Mutational series of a minibinder against a PqqD family protein

The target is a PqqD family protein from the PVC group.

Target sequence: MRGRYFVTEKDPRYRRAASAVKRSVAGEVFLVPVTNGVADVMSLYVLNPTAEVIWDLLEEPRSLNEICEHIRQVTGEAGAHVREDCCNFLNQLEELGLVERA

Starting binder sequence: NILKKFEEIIKSKSKFFGLIKLEPGGKLSKLMYYVYKAIFYALKAYIKAEANGESLKNAEKISKIAEKIYKKAKKGEEDVEEDFKEIEKLLSQ

Co-folded model of the target and the binder:
């Protein structure tokens, strides 16, 4: 049986797009992009714990499936929404220039 | 109260993944501007010390002052000028 016709599984790969430093301050996790000649650009991101996990995973390039599998393992969440939420978040990081397709 | 909204956004709007961009600008209250600046200087001090292989002692002091400023802001306290002056002194060392 050959169905078909649309790609049923797409597993894009992601990597960090720019250098950024992660630090905990006052119990919150912050991410600061570091770029040459623009150290005066004050862009500061705050990550919740699960967002931090994705950022840490991207220390090396990862596929969407690898990211989703790890998130399910560390959170215990098995719902179908995990893939959609990961995809939406990775798109958000991509729009901010923090992550790119590898 | 922008700091309370900031915490609520971190905890409630991001059911699963949360990221908030903080930008300096004219929309921030004066107190929130000081909090943002203090946190940024703490992070900048850590980055500089680690890149140079230097002691983190001053960066840690700045981070503790930034936490103090943040806690004051959460309570609606606006007396942070001396805290910020101390940060500036540590940054000049």
């Amino acid at each position: 049986m050959r169905g078909r016709y649309f790609v049923t599984e797409k597993d894009p790969r992601y990597r960090r797009a720019a250098s950024a430093v992660k630090r905990s301050v006052a119990g919150e996790v912050f991410l600061v992009p570091v770029t040459n000649g623009v150290a005066d650009v004050m862009s500061l991101y705050v990550l919740n714990p699960t967002a931090e996990v994705i950022w840490d995973l991207l220390e090396e390039p990862r596929s969407l499936n690898e990211i989703c599998e790890h998130i399910r393992q560390v959170t215990g969440e098995a719902g179908a929404h995990v893939r959609e939420d990961c995809c939406n978040f990775l798109n958000q990081l991509e729009e901010l220039g923090l992550v790119e397709r590898a | 109260n922008i700091l309370k909204k900031f915490e609520e956004i971190i905890k409630s709007k991001s059911k699963f993944f949360g990221l908030i961009k903080l930008e300096p600008g004219g929309k921030l209250s004066k107190l929130m501007y000081y909090v943002y600046k203090a946190i940024f200087y703490a992070l900048k001090a850590y980055i500089k010390a680690e890149a140079n292989g230097e002691s983190l002692k001053n960066a840690e002091k700045i981070s503790k002052i930034a936490e103090k400023i943040y806690k004051k802001a959460k309570k609606g306290e606006e007396d942070v000028e001396e805290d910020f002056k101390e940060i500036e002194k540590l940054l000049s060392q």

All structures and changes in binding described here are computed predictions, not measurements.

Our calculations indicate that I39Q/F40Y/S63A disfavors complex formation relative to the starting design, which remains the template for further mutation. In the template's second helix, Ile39 rests against target Val25 and Phe30, and Phe40 against target Met42, while binder Ser63 only grazes target Val25. The candidate cannot be placed reliably on the target. A polar glutamine may suit the nonpolar patch poorly, but the three effects cannot be separated.

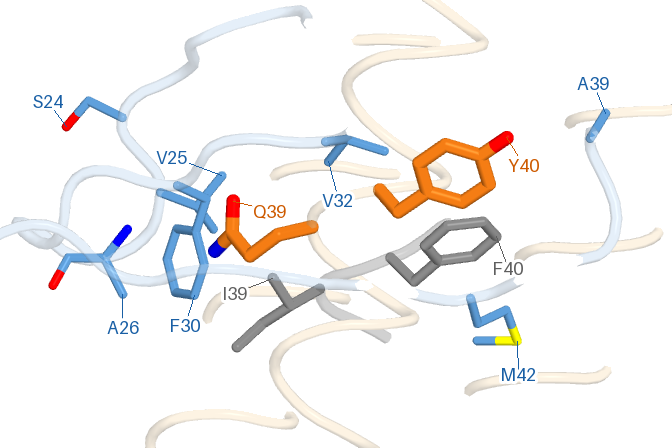
F40Y and I39Q overlaid on the template pose near target Val25, Phe30 and Met42, with old side chains gray, new ones orange and target residues blue. These views use one predicted model apiece and draw its polar contacts as dashes; some don't hold up in repeat predictions, and the text doesn't count them.

If F40R is introduced alone, the template is predicted to be outperformed as a binder. Arginine trades the phenylalanine's contact with target Met42 for contact with Val41 and a hydrogen bond to its backbone. Binder Ile47 also gains target Val32 and Ala39, although binder Tyr36 loses target Leu44. Arginine probably suits this loop because it pairs a nonpolar stem with a tip that donates hydrogen bonds. This candidate becomes the template.

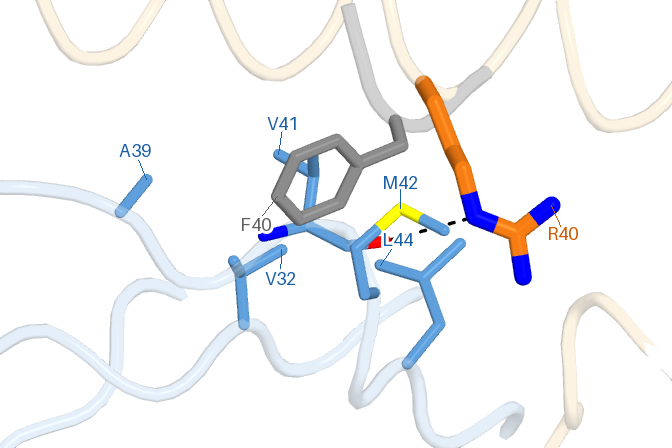
F40R beside target Val41, Met42 and Leu44.

Engineered into the template, I39E/K44L/Y46K loosens predicted binding and is not kept. All three sites lie in the binder's second helix. Glu39 retains target Val25 but loses Phe30, Leu44 gives up a marginal contact with target Val41, and Lys46 loses the tyrosine's contacts with target Arg23 and Val25. The binder shifts, making new contacts earlier in the helix while its Arg40 and Leu43 lose partners. Replacing nonpolar surface with charges plausibly unseats this helix.

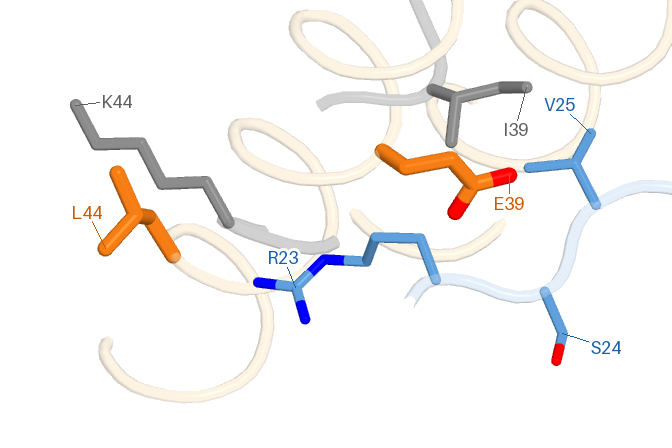
I39E and K44L near target Arg23, Ser24 and Val25, with the old binder overlaid on the new pose.

The calculations indicate that I20M/I47K/E50L strongly disfavors complex formation, so the template stands. In the template, strand residue Ile20 pairs with the backbone of target Val46, Ile47 sits among target Val21, Val32 and Ala39, and Glu50 forms a salt bridge with target Arg23. No dependable arrangement emerges for the candidate. A charge in a hydrophobic site and the removal of an ion pair are both likely costs.

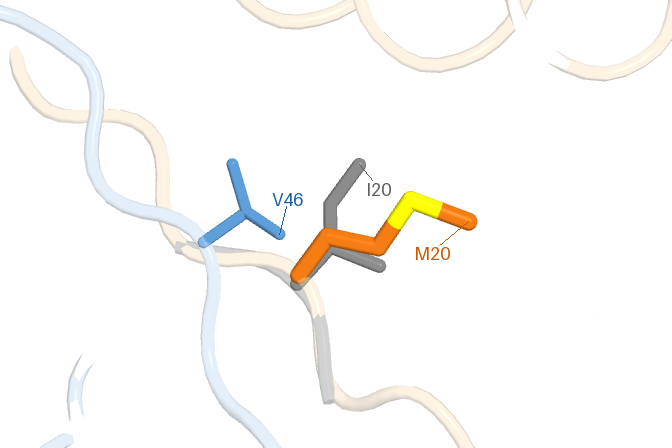
I20M beside target Val46.

If G18Y/L22I/I39K is made, the template is expected to be roughly matched as a binder. Binder Tyr18 keeps the glycine's hydrogen bonds to target Asn48 and adds packing against it, while Ile22 keeps its backbone bond to target Leu44 but now lies against Val46 alone. Binder Lys39 retains target Val25 and Phe30 and forms a salt bridge with Glu28, which binder Tyr36 also engages. Gains and losses may cancel, and the template is unchanged.

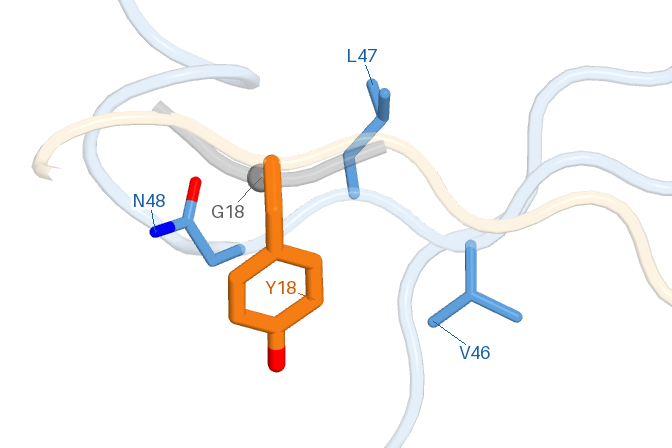
G18Y with target Val46, Leu47 and Asn48.

Built into the template, L19M preserves modelled binding. Leucine at this binder strand position contacts target Tyr45, Leu47, Phe89 and Leu96, and methionine additionally reaches Gln92 and Leu93. The wider reach brings no clear benefit, perhaps because a flexible side chain is costlier to hold still. The mutation is not adopted.

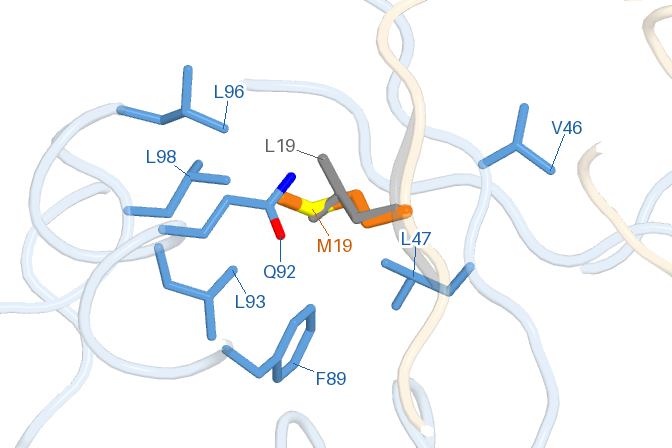
L19M among target Leu47, Phe89, Gln92, Leu93 and Leu96.

Our calculations indicate that F17Y/I20M/K44M disfavors association, and it is set aside. The template's loop residue Phe17 fills a largely hydrophobic pocket formed by target Thr50, Ala51, Ile54, Ile71, Asp85, Cys86 and Phe89. By comparison, binder Ile20 interacts through its backbone and Lys44 only brushes target Val41. The pocket may have difficulty accommodating a hydroxyl group, although the candidate's placement is uncertain and either methionine could contribute.

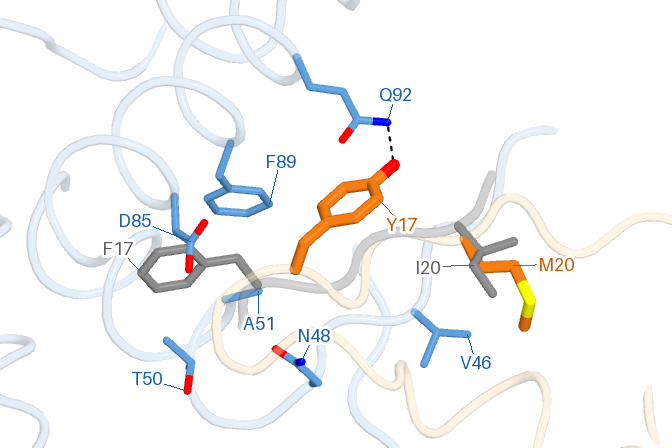
F17Y and I20M with target Val46, Thr50, Asp85 and Phe89.

If F16P/K21P/R40F goes ahead, the template is predicted to remain by far the better binder. Its Phe16 makes backbone hydrogen bonds to target Asn48 and Thr50, its Lys21 lies against target Tyr45, and its Arg40 bonds to target Val41. The candidate yields no credible complex and is dropped. Proline lacks an amide hydrogen and restricts the backbone, so it may distort the loop and strand, while phenylalanine cannot supply the arginine's hydrogen bond.

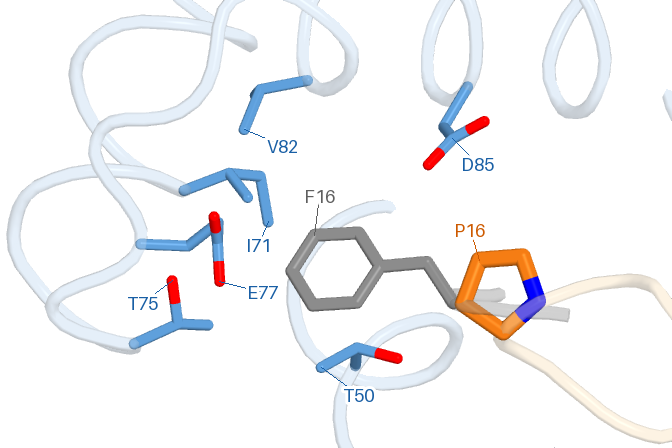
F16P overlaid on the template pose near target Thr50, Ile71, Thr75, Glu77 and Asp85.

Engineered into the template, E50Y loosens predicted binding and is rejected. The mutation removes the charge that pairs the binder's second helix with target Arg23 and substitutes a bulky ring. With no trustworthy geometry for the candidate, it is unclear whether lost charge or added size matters more.

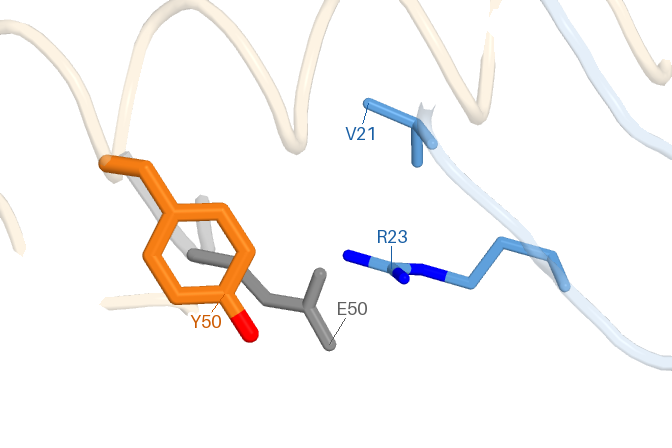
E50Y near target Val21 and Arg23.

The calculations indicate that F17A/R40Y/Y46H disfavors complex formation, leaving the template in place. In the binder, Ala17 is too small to fill the phenylalanine's pocket, Tyr40 replaces the arginine bonded to target Val41, and His46 offers a smaller ring to target Arg23 and Val25. An emptied pocket is a reasonable explanation, but the new contacts cannot be assigned and no mutation is isolated.

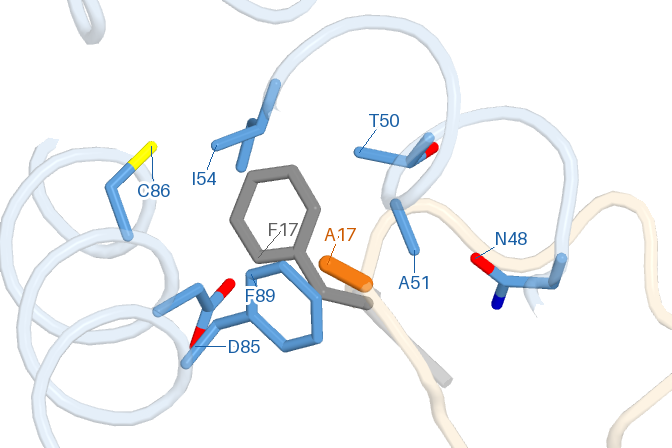
F17A with target Thr50, Ala51, Ile54, Cys86 and Phe89.

With Y46W in place, the candidate is expected to bind about as well as the template. The larger ring stays against target Arg23 but leaves Val25. Elsewhere, binder Tyr36 regains target Leu44 and binder Ile47 loses target Val21. Extra aromatic surface appears to offer little here, and tyrosine is retained.

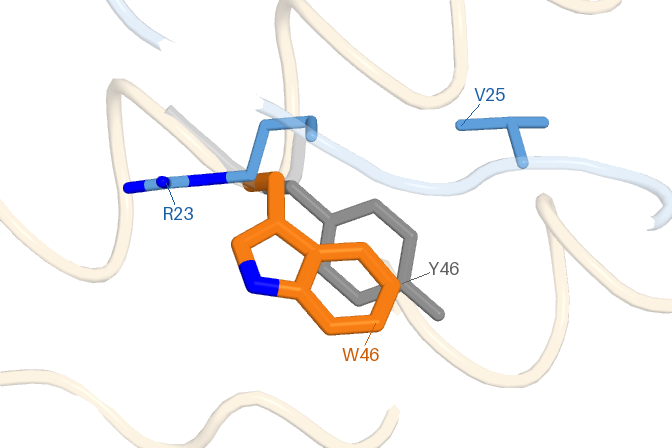
Y46W beside target Arg23 and Val25.

Introduced into the template, I9L/L19I/Y70K greatly tightens predicted binding, and all three mutations are carried forward. In the binder's third helix, Tyr70 hardly reaches target Ala26, whereas Lys70 hydrogen bonds to its backbone and forms a salt bridge with target Glu28. Binder Ile19 keeps the leucine's partners and adds target Gln92, while position 9 has no persistent contact before or after. Binder Tyr36 gains a hydrogen bond to target Glu28 and binder Ile39 reaches target Ala26, though binder Glu7 now approaches the like charge of Glu28. The lysine's polar contacts are an attractive explanation, but the gain belongs to the set.

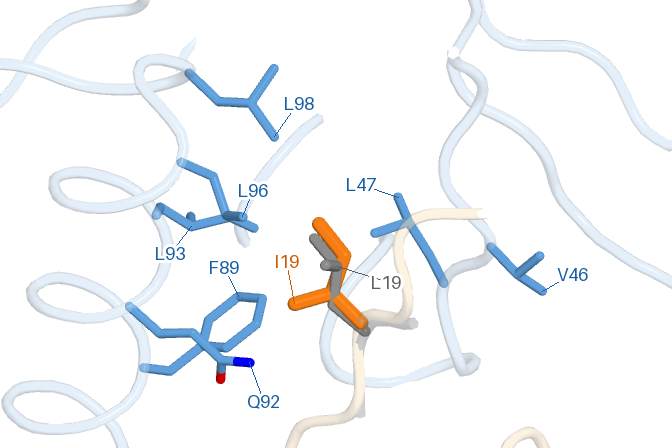
L19I among target Leu47, Phe89, Gln92 and Leu96.

Our calculations indicate that I10R/F16M/I20K favors complex formation, making this candidate the template. In the binder's first helix, Ile10 only skims target Asn48, whereas Arg10 forms a salt bridge with target Glu77. Binder Met16 keeps the backbone hydrogen bonds and the contact with target Asp85, but gives up the ring's packing against Thr50, Ile71, Thr75 and Glu77. Binder Lys20 preserves the pairing with target Val46, and binder Ile2 gains target Pro49, Thr50 and Val53. Together, a complementary charge and a slimmer loop residue may let the first helix settle closer.

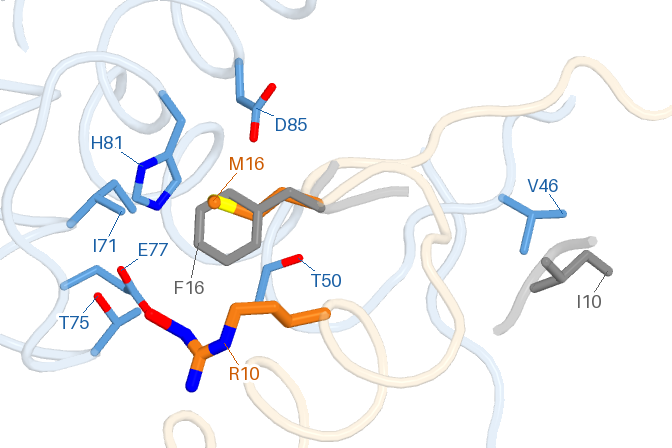
F16M and I10R with target Thr50, Ile71, Thr75, Glu77 and Asp85.

If L9Y is added, the template is predicted to be approximately matched. Tyrosine turns the leucine's glancing contacts with target Asn48 and Thr50 into firmer packing, but binder Ala51 loses target Gly37. Added bulk in this polar area seems to yield no net advantage, and leucine stays.

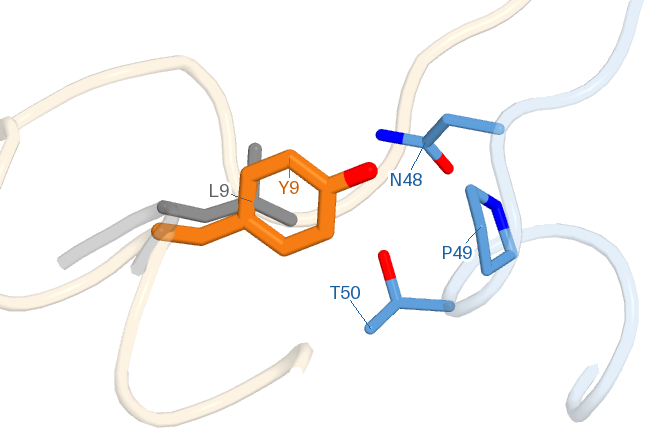
L9Y near target Asn48, Pro49 and Thr50.

Engineered into the template, E50Q preserves computed binding and is not carried forward. A hydrogen bond replaces the salt bridge to target Arg23, while binder Ile47 and Ala51 lose target Val34 and Gly37, respectively. Taken with E50Y, this suggests that a polar partner of similar shape matters more than the negative charge itself.

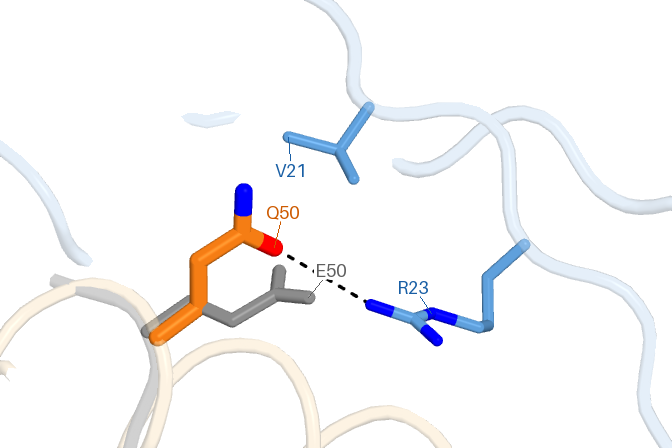
E50Q near target Val21 and Arg23.

The calculations indicate that R10I/F17D/G18N strongly disfavors association, and it is discarded. Binder Ile10 loses the salt bridge to target Glu77 and meets Leu96 instead. Binder Asp17 and Asn18 make no lasting contact, abandoning both the pocket and the hydrogen bonds to target Asn48. The binder shifts, bringing its Phe6 against target Phe89. Aspartate is probably ill suited to a hydrophobic pocket bordered by target Asp85, although the other mutations may share responsibility.

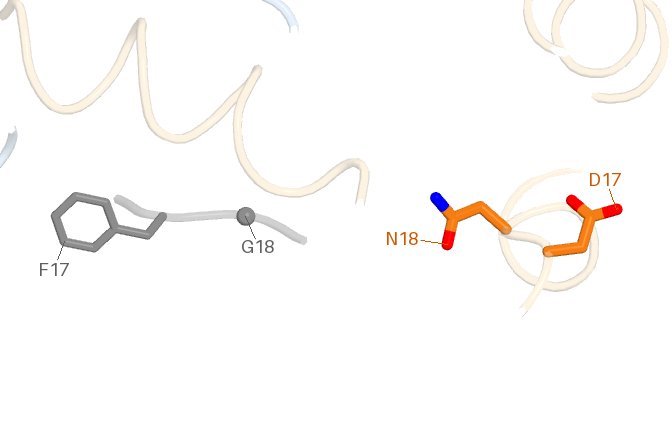
F17D and G18N with the old binder overlaid on the new pose and no target residue close enough to draw.

If G18Q goes ahead, the template is expected to be outperformed as a binder, and the mutation is kept. Glutamine retains the loop's backbone hydrogen bonds to target Asn48 and also rests against that residue. Replacing glycine may stiffen the loop as well. Tyrosine makes similar contacts here without a net gain, but it comes with two other mutations in an earlier template, so the importance of side-chain identity remains open.

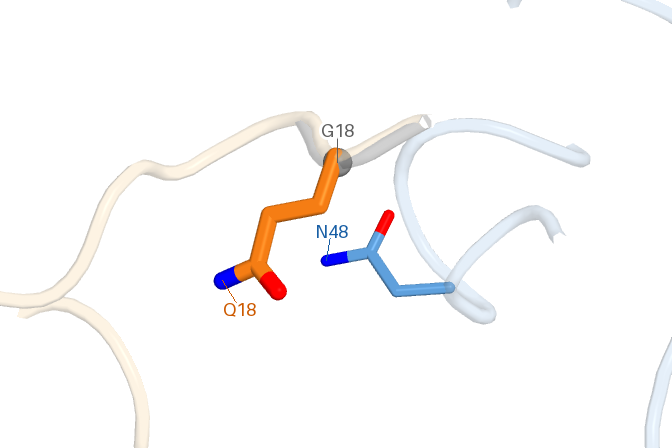
G18Q beside target Asn48.

This candidate is the best design overall. It carries I9L/I10R/F16M/G18Q/L19I/I20K/F40R/Y70K, has a confidently modelled interface, and is predicted to bind far better than the starting design.

Final binder sequence: NILKKFEELRKSKSKMFQIKKLEPGGKLSKLMYYVYKAIRYALKAYIKAEANGESLKNAEKISKIAEKIKKKAKKGEEDVEEDFKEIEKLLSQ

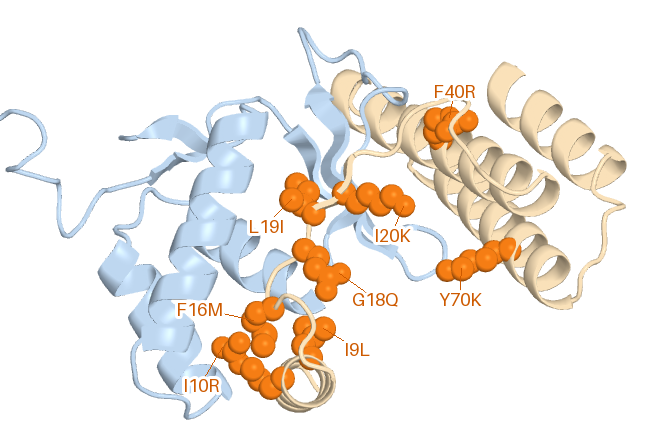
The whole final complex, with the target pale blue, the binder pale orange and side chains that differ from the start as orange spheres.

The predictions favor a binder anchored by Phe17 in the pocket around target Ile54, Ile71 and Phe89, with an aliphatic side chain at binder position 19 beside it. Binder positions 16, 18, 20 and 22 supply backbone hydrogen bonds along the target from Leu44 to Thr50 and tolerate some side-chain variation, with glutamine preferred over glycine at 18. Nonpolar helical faces extend the interface: binder Ile39, Leu43 and Ile47 cover target Val21, Val25, Phe30 and Val32, while binder Ile2 and Phe6 lie around target Thr50.

Around these patches, the favored designs use long basic side chains: Arg40 against the target loop at Val41, Lys70 facing target Glu28, and Arg10 facing target Glu77 and Asp85, although only Arg40 is tested alone. Target Arg23 is served by glutamate or glutamine at binder position 50 and by tyrosine or tryptophan at 46. The predictions argue against tyrosine at binder position 50 and, from combined mutations only, against small or more polar replacements for Phe17, proline at 16 or 21, glutamate or glutamine at 39, and lysine at 46 or 47.